Target, a 16S rRNA (guanine(1405)-N(7))-methyltransferase from Chloroflexus: MTNCETQLAELVAAVQTSARYRTIDRQLVERVGREALSRYPSLKAAIKATKSQLHQMIGAYAERTPPYDQWLAELQQAPDVASRKVICQRLLASHASTRERLAVLDRLYPACLGDQPPQRILDLGCGFNPLAVPWMNVPATTFYAAYDIDTALCSFVGAVLPLLGVQGSADVCDLVTGPPPVAADVALVLKVIPLLEQQRRGAGADLLRAIQAPRLVVSFPTRSLGGRNVGMLETYRRYMTTLAATEGWSPHEIVLPGELVFIIRR

Starting design, an 84-residue minibinder: SKEEVLEKLGISEEEFEELVMRFKEFLGKENVEVDEDGQISIKIDGERIPLSGHERERLEEVRVRKMLEGDEEAFEELKRELLS

In silico complex, binder last:
């Protein structure tokens, strides 16, 4: 084992002492750790930088792993679709990134999914968004393929999707290295692009080009402390419209409280 | 208190910490301080400047413009505004 590989193994072990990072895809941790080792003068600094990056990626639940077993049991014991939808609404409200969407779910997804029911949806960097399936009005034959970086989240999502009336799966995927190699009718890329661009400039655009779907739903967080940030909205708008013009894509913008959404047809 | 500020802003403690970490990565950790009441201050050209809510929003916008567009001039403009 090379000296670089020894330092990487020590870094990964140190990161995994924290329960919050232990379930993160190991190959992703290794990628981030290698980059940190190349940038920082000491192993200690590289470990700290790696943890900082992972914290940014896993968002508001970083302090505690959600009680996925309890959530799943609630959904399994619910007597009908309407009861499961009420549970999903409560769970979506528990996380800031999905809470803001609750007021607009019934408007958002009809606009995003188009006139024909999709056969396959990709949810890339899915977080808790699969809990919004009850608002998507898709048939039971739709296959919902969810991807994130946390194995515990993916296990939960994979178990939940059939309870919400779709076929589905959930797996880990490091989107900086590319999308999963599968085609779909619609790909959801919600509040993901800035996280990728922070890791490597151009990674967000590379992902969007590589996704095998004619319809993309791409969103950006525009909420800041104390409200909407108009300058961030304009920056994300410029980013997407410039990329779409370069690629010959047809963007349609939807402005929501705290989120800017683009529906891309290509 | 920090808790009261976070409740008024409608954000979690983790969202606040994420913002502070993004500022520290952008400016260098020695150039960002947070006091016990949640007040964020930054160091620019040797001067420590407490940020208003508007100035925090501007700094986040500037960080995103540099991240997505490589726009270094936006930060230089903000520095001039903060030091004036």
């Amino acid at each position: 084992m090379t000296n670089c590989e020894t330092q990487l193994a020590e870094l990964v072990a140190a990161v995994q002492t924290s329960a919050r990072y232990r379930t993160i895809d190991r190959q992703l941790v290794e990628r981030v750790g290698r980059e940190a080792l190349s940038r920082y003068p000491s192993l200690k600094a590289a470990i700290k930088a790696t943890k900082s990056q992972l914290h940014q990626m896993i968002g508001a639940y970083a302090e505690r792993t959600p009680p996925y077993d309890q959530w799943l049991a609630e959904l399994q014991q619910a007597p009908d679709v309407a009861s499961r939808k009420v549970i999903c609404q409560r769970l979506l409200a528990s996380h800031a990134s999905t809470r803001e969407r609750l007021a607009v779910l019934d408007r958002l997804y009809p606009a995003c999914l188009g006139d024909q029911p999709p056969q396959r949806i990709l949810d890339l960097g899915c977080g808790f968004n699969p809990l919004a399936v009850p608002w998507m009005n898709v048939p039971a034959t739709t296959f919902y393929a969810a991807y994130d970086i946390d194995t515990a989240l993916c296990s939960f999502v994979g178990a939940v999707l059939p309870l919400l009336g779709v076929q589905g799966s959930a797996d880990v995927c490091d989107l900086v290295t590319g999308p999963p190699p599968v085609a779909a009718d619609v790909a959801l890329v919600l509040k993901v692009i800035p996280l990728l661009e922070q890791q490597r400039r151009g990674a967000g655009a590379d992902l969007l080009r590589a996704i095998q779907a004619p319809r993309l739903v791409v969103s950006f967080p525009t909420r800041s402390l104390g409200g909407r940030n108009v300058g961030m909205l304009e920056t994300y708008r410029r980013y997407m419209t410039t990329l779409a013009a370069t690629e010959g894509w047809s963007p349609h913008e939807i402005v929501l409280p705290g989120e800017l959404v683009f529906i891309i047809r290509r | 208190s920090k808790e009261e500020v976070l409740e008024k802003l409608g954000i979690s403690e983790e969202e606040f910490e994420e913002l502070v970490m993004r500022f520290k990565e952008f400016l260098g950790k020695e150039n960002v301080e947070v006091d016990e009441d949640g007040q964020i201050s930054i160091k620019i050209d040797g001067e420590r400047i407490p940020l208003s809510g508007h100035e925090r929003e501007r700094l986040e916008e500037v960080r995103v413009r540099k991240m997505l567009e490589g726009d270094e001039e936006a930060f230089e403009e903000l520095k001039r505004e903060l030091l004036s």

The binder's second helix lies against target Ser52, Gln56, Ala60 and Ala96. Its third helix meets target Pro194, Glu197 and the stretch from Asn229 to Tyr239, while several binder residues gather around the target loop bearing Arg223 and Leu225. All structures and binding effects here are computed, not measured.

Q: Which way does predicted affinity move with the binder swap F16L?

A: Nowhere; it stays about level. Phe16, in the second helix, only grazes target Leu225, and leucine makes no lasting contact, so the ring probably contributes little. Binder Glu25 also loses its hydrogen bond to target Ser52. The starting design stays.

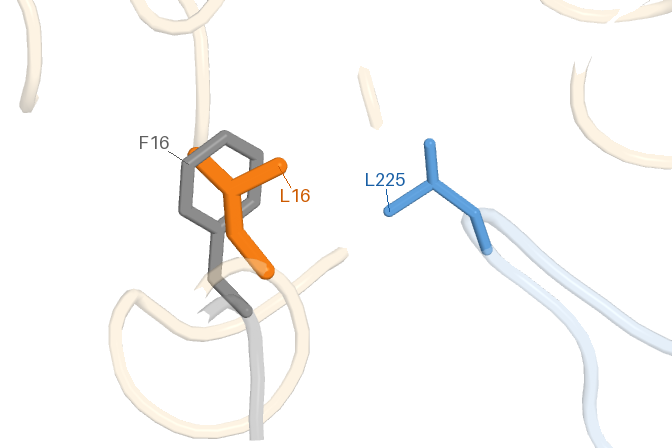
F16L beside target Leu225, with the old side chain gray, the new one orange and the target blue. These views use one predicted model apiece and draw its polar contacts as dashes; a bond that most other predictions lack is treated as absent in the text.

Q: How would you describe the expected impact of E61W/K66F on binding?

A: Negative, most likely. In the third helix, Glu61 rests against target Gly231 and Lys66 brushes target Arg201. With aromatic rings at both positions, the binder has no dependable placement. Crowding is plausible, but neither swap can be singled out.

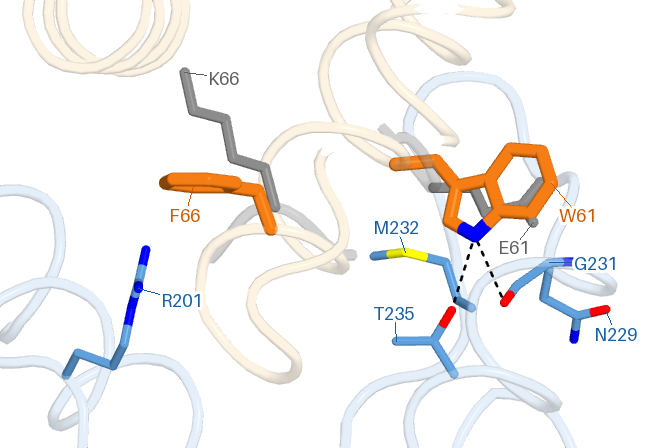
E61W/K66F with target Arg201, Gly231 and Met232.

Q: Could you assess whether E61D makes a better or a worse predicted binder?

A: A far worse one. Aspartate keeps the charge of Glu61 but is one carbon shorter, and a design that sat against target Gly231 now docks uncertainly. Negative charge alone seems insufficient here; reach may matter.

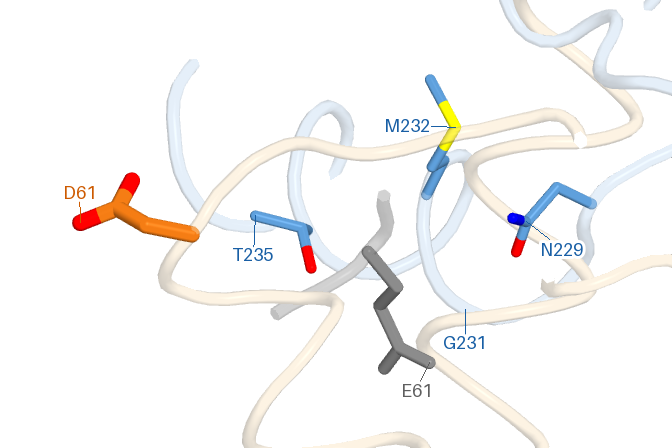
E61D overlaid on the earlier pose, near target Asn229, Gly231 and Met232.

Q: Where does computed affinity go with E61V?

A: Sharply downward, with no reliable bound arrangement. Valine is short, uncharged and branched close to the backbone, which suits helices poorly. Any of these traits might unsettle the approach to target Gly231.

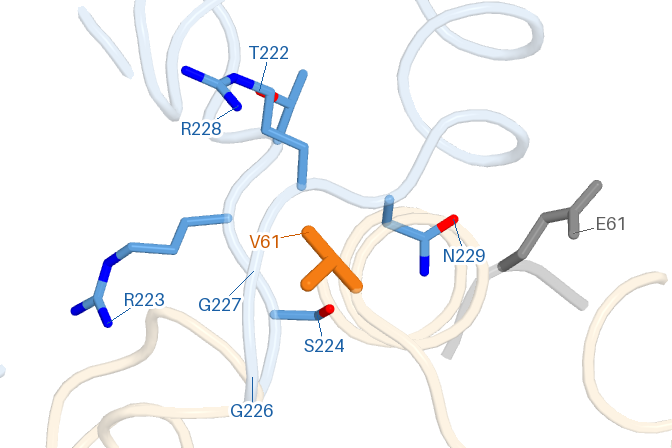
E61V overlaid on the earlier pose, near target Arg223, Ser224 and Asn229.

Q: What impact is R65Y/L68I predicted to have?

A: Strongly negative. In the third helix, Arg65 touches target Thr235, close to the like-charged Arg238, and Leu68 nestles against target Glu197, Tyr236 and Tyr239. The variant cannot be placed with confidence. Isoleucine may fit those tyrosines poorly, though either swap could be responsible.

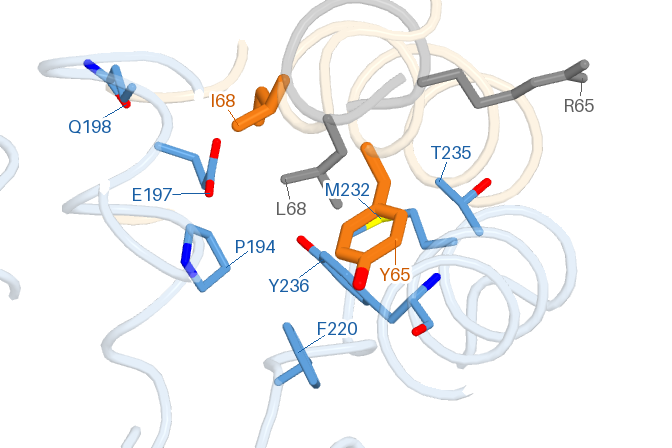
R65Y/L68I overlaid on the earlier pose, near target Glu197, Thr235 and Tyr236.

Q: Is R56Y/M67G expected to give a better or a worse binder?

A: A far worse binder, with no settled position. Arg56 only skims target Leu225, whereas Met67 lies against target Pro194, Glu197 and Gln198. Glycine removes that side chain and may loosen the third helix, but the tyrosine's share is unknown.

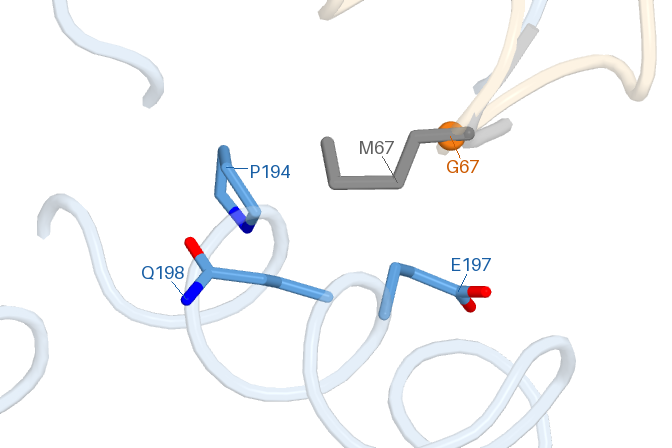
M67G with target Pro194, Glu197 and Gln198.

Q: In which direction does G10Y/E57Y move modelled affinity?

A: Steeply downward. Both original residues form backbone hydrogen bonds: Gly10, in a loop, to target Arg223, and Glu57, in the third helix, to target Asn229. The variant's docking is unresolved. The loop may need glycine's flexibility, although this round does not isolate that.

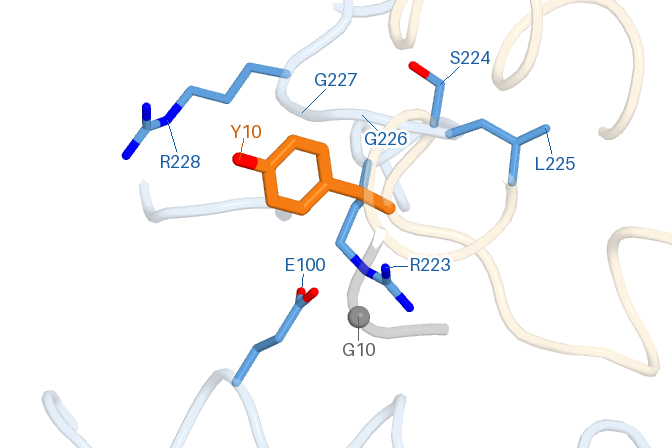
G10Y overlaid on the earlier pose, near target Glu100, Arg223 and Leu225.

Q: How would you describe the computed effect of E18N/R65Y?

A: Very negative. Glu18, in the second helix, hydrogen-bonds to the backbone of target Ala60, and Arg65 leans on target Thr235. No trustworthy pose remains after the swaps. Both rounds containing R65Y fare badly, which casts suspicion on it without proving it the cause.

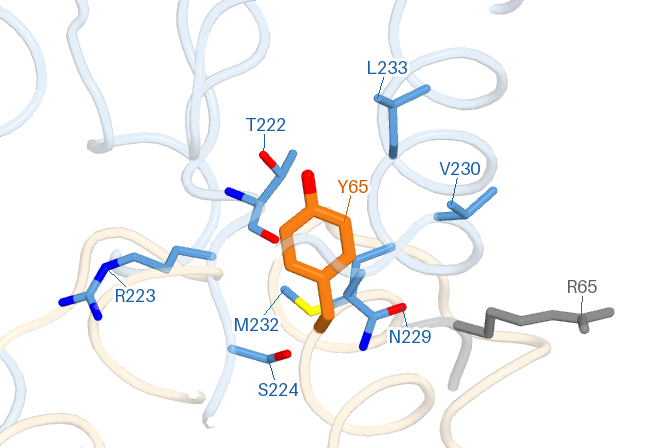
R65Y overlaid on the earlier pose, near target Arg223, Asn229 and Met232.

Q: Would you expect a better or a worse binder from E61R/L68K?

A: A far worse one is predicted, and its contacts are too uncertain to read. One swap reverses the charge beside target Gly231; the other puts a charge where leucine meets target Tyr236 and Tyr239. Either could be costly. The starting design is still the best design so far.

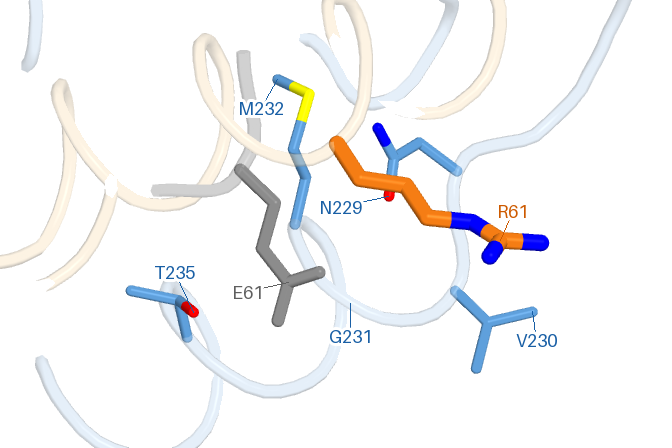
E61R overlaid on the earlier pose, near target Gly231, Met232 and Thr235.

Q: Which way does predicted affinity move with L9Y/E25N?

A: Sharply upward. In the first helix, Tyr9 keeps leucine's contact with target Leu225 and extends to Gly226. In the second, Asn25 keeps glutamate's hydrogen bond to target Ser52 and also bonds to and rests against Gln56. The larger ring can cover more loop, and an amide can both donate and accept hydrogen bonds, so either may help. Both swaps carry forward.

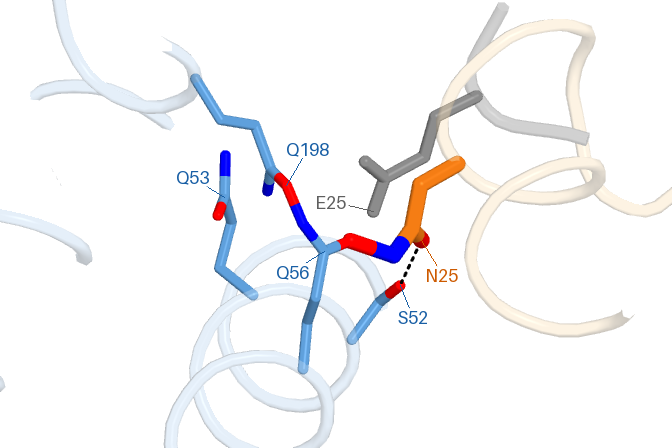
E25N with target Ser52, Gln53, Gln56 and Gln198.

Q: What is the expected impact of adding I40R/R48Q?

A: Strongly negative. Ile40 and Arg48 sit in the binder's strands with no regular hold on the target, yet the variant lacks a credible pose. The contacts do not explain this; a disturbed binder fold is one possibility. Neither swap is kept.

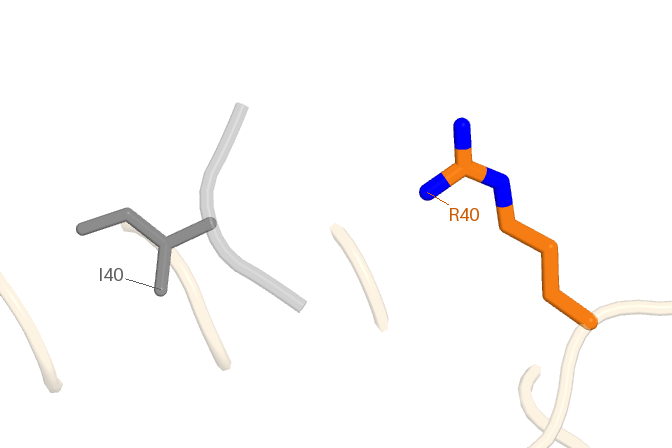
I40R overlaid on the earlier pose, with no target residue near enough to draw.

Q: Does I11S turn the best design so far into a better or a worse predicted binder?

A: A better one. Serine touches target Leu225 just as isoleucine does, and neighboring binder Gly10 picks up the backbone hydrogen bond to target Arg223 also seen in the starting design. A small polar residue may let this binder loop settle more favorably. The swap carries forward.

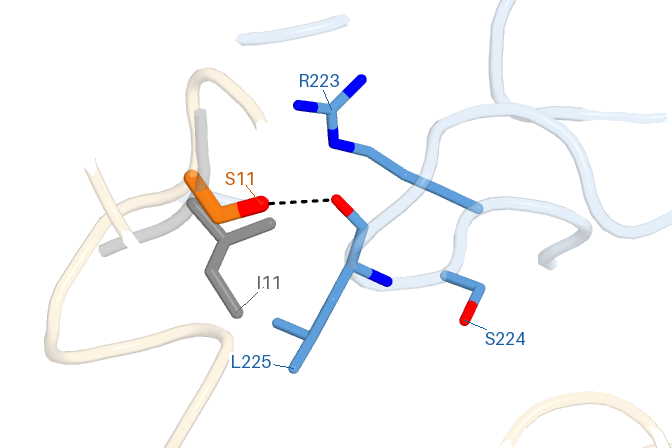
I11S with target Arg223, Ser224 and Leu225.

Q: Where does modelled affinity go with E14L?

A: Downward. In the best design so far, second-helix Glu14 touches target Tyr61 and Ala96, hydrogen-bonds to the Ala96 backbone and forms a salt bridge with Arg99. Leucine merely touches target Ala60, and its lack of a polar tip probably explains the drop. Binder Gly10 and Glu15 also lose their bonds to target Arg223, and binder Met21 leaves target His55. Glu14 stays.

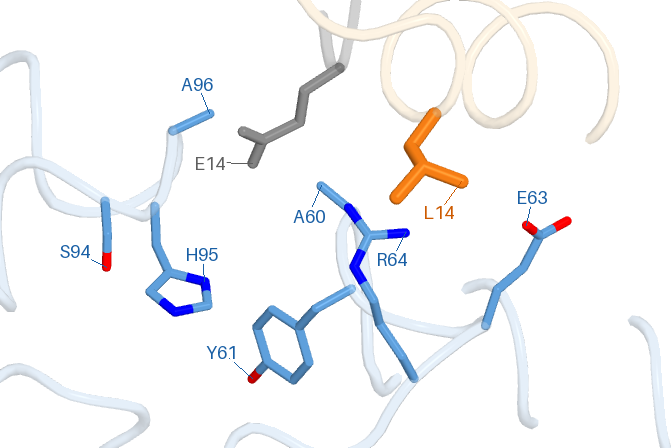
E14L with target Ala60, Tyr61 and Ala96.

Q: How would you describe the predicted impact of E15W/E61Q?

A: Very negative, so neither swap is kept. In the second helix, Trp15 still meets target Ala96 and Arg223 and avoids glutamate's like charge near Glu100, but forfeits the Arg223 salt bridge. Gln61 still touches target Gly231. Binder Tyr9 loses target Leu225, and binder Gly10 its bond to Arg223. Either missing charge could matter.

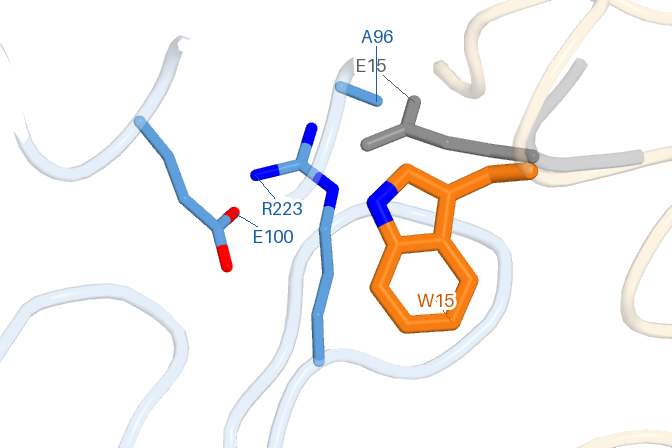
E15W with target Ala96, Glu100 and Arg223.

Q: Could you assess whether R56V makes a better or a worse binder?

A: A worse one, by prediction. Third-helix Arg56 now lies against target Leu225, whereas valine keeps no consistent contact, and binder Glu60 loses its hydrogen bond to target Ser224. Arginine's long chain probably supplies the needed reach, and it stays.

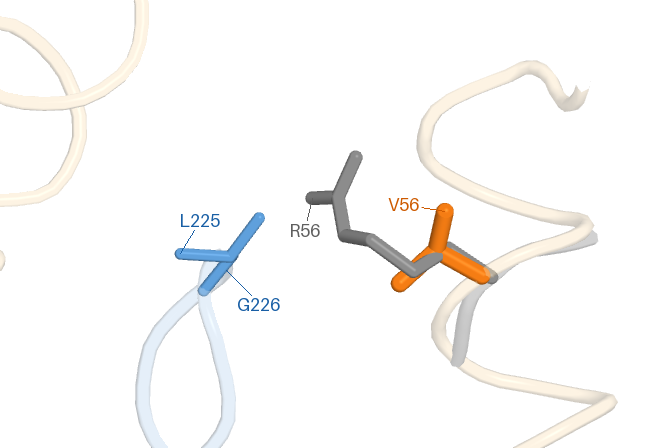
R56V with target Leu225 and Gly226.

The best design overall carries L9Y/I11S/E25N and has a confidently modelled interface, with predicted binding far better than the start's: SKEEVLEKYGSSEEEFEELVMRFKNFLGKENVEVDEDGQISIKIDGERIPLSGHERERLEEVRVRKMLEGDEEAFEELKRELLS

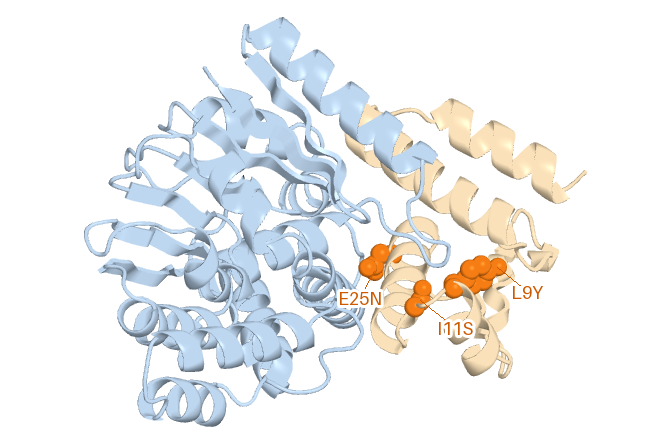
The final complex, with the target pale blue, the binder pale orange and the L9Y/I11S/E25N side chains as orange spheres.

The predictions favor a binder that surrounds target Leu225 and makes polar bonds nearby. That means a small polar residue at binder position 11, a long side chain at 56, and glutamate at 14 for target Ala96 and Arg99. Tyr9 against the target loop and Asn25 facing target Ser52 and Gln56 are favored as a pair. Binder Gly10 and Glu15 hold target Arg223 and look worth keeping, though each is changed only alongside another residue.

Along the third helix, the predictions favor glutamate at 61 and, on evidence from paired swaps, Arg65 with hydrophobic Met67 and Leu68 against the target surface around Glu197 and Tyr236. They disfavor shortening Glu61 or Arg56, making Glu14 hydrophobic, and assuming that strand residues away from the target can be changed freely.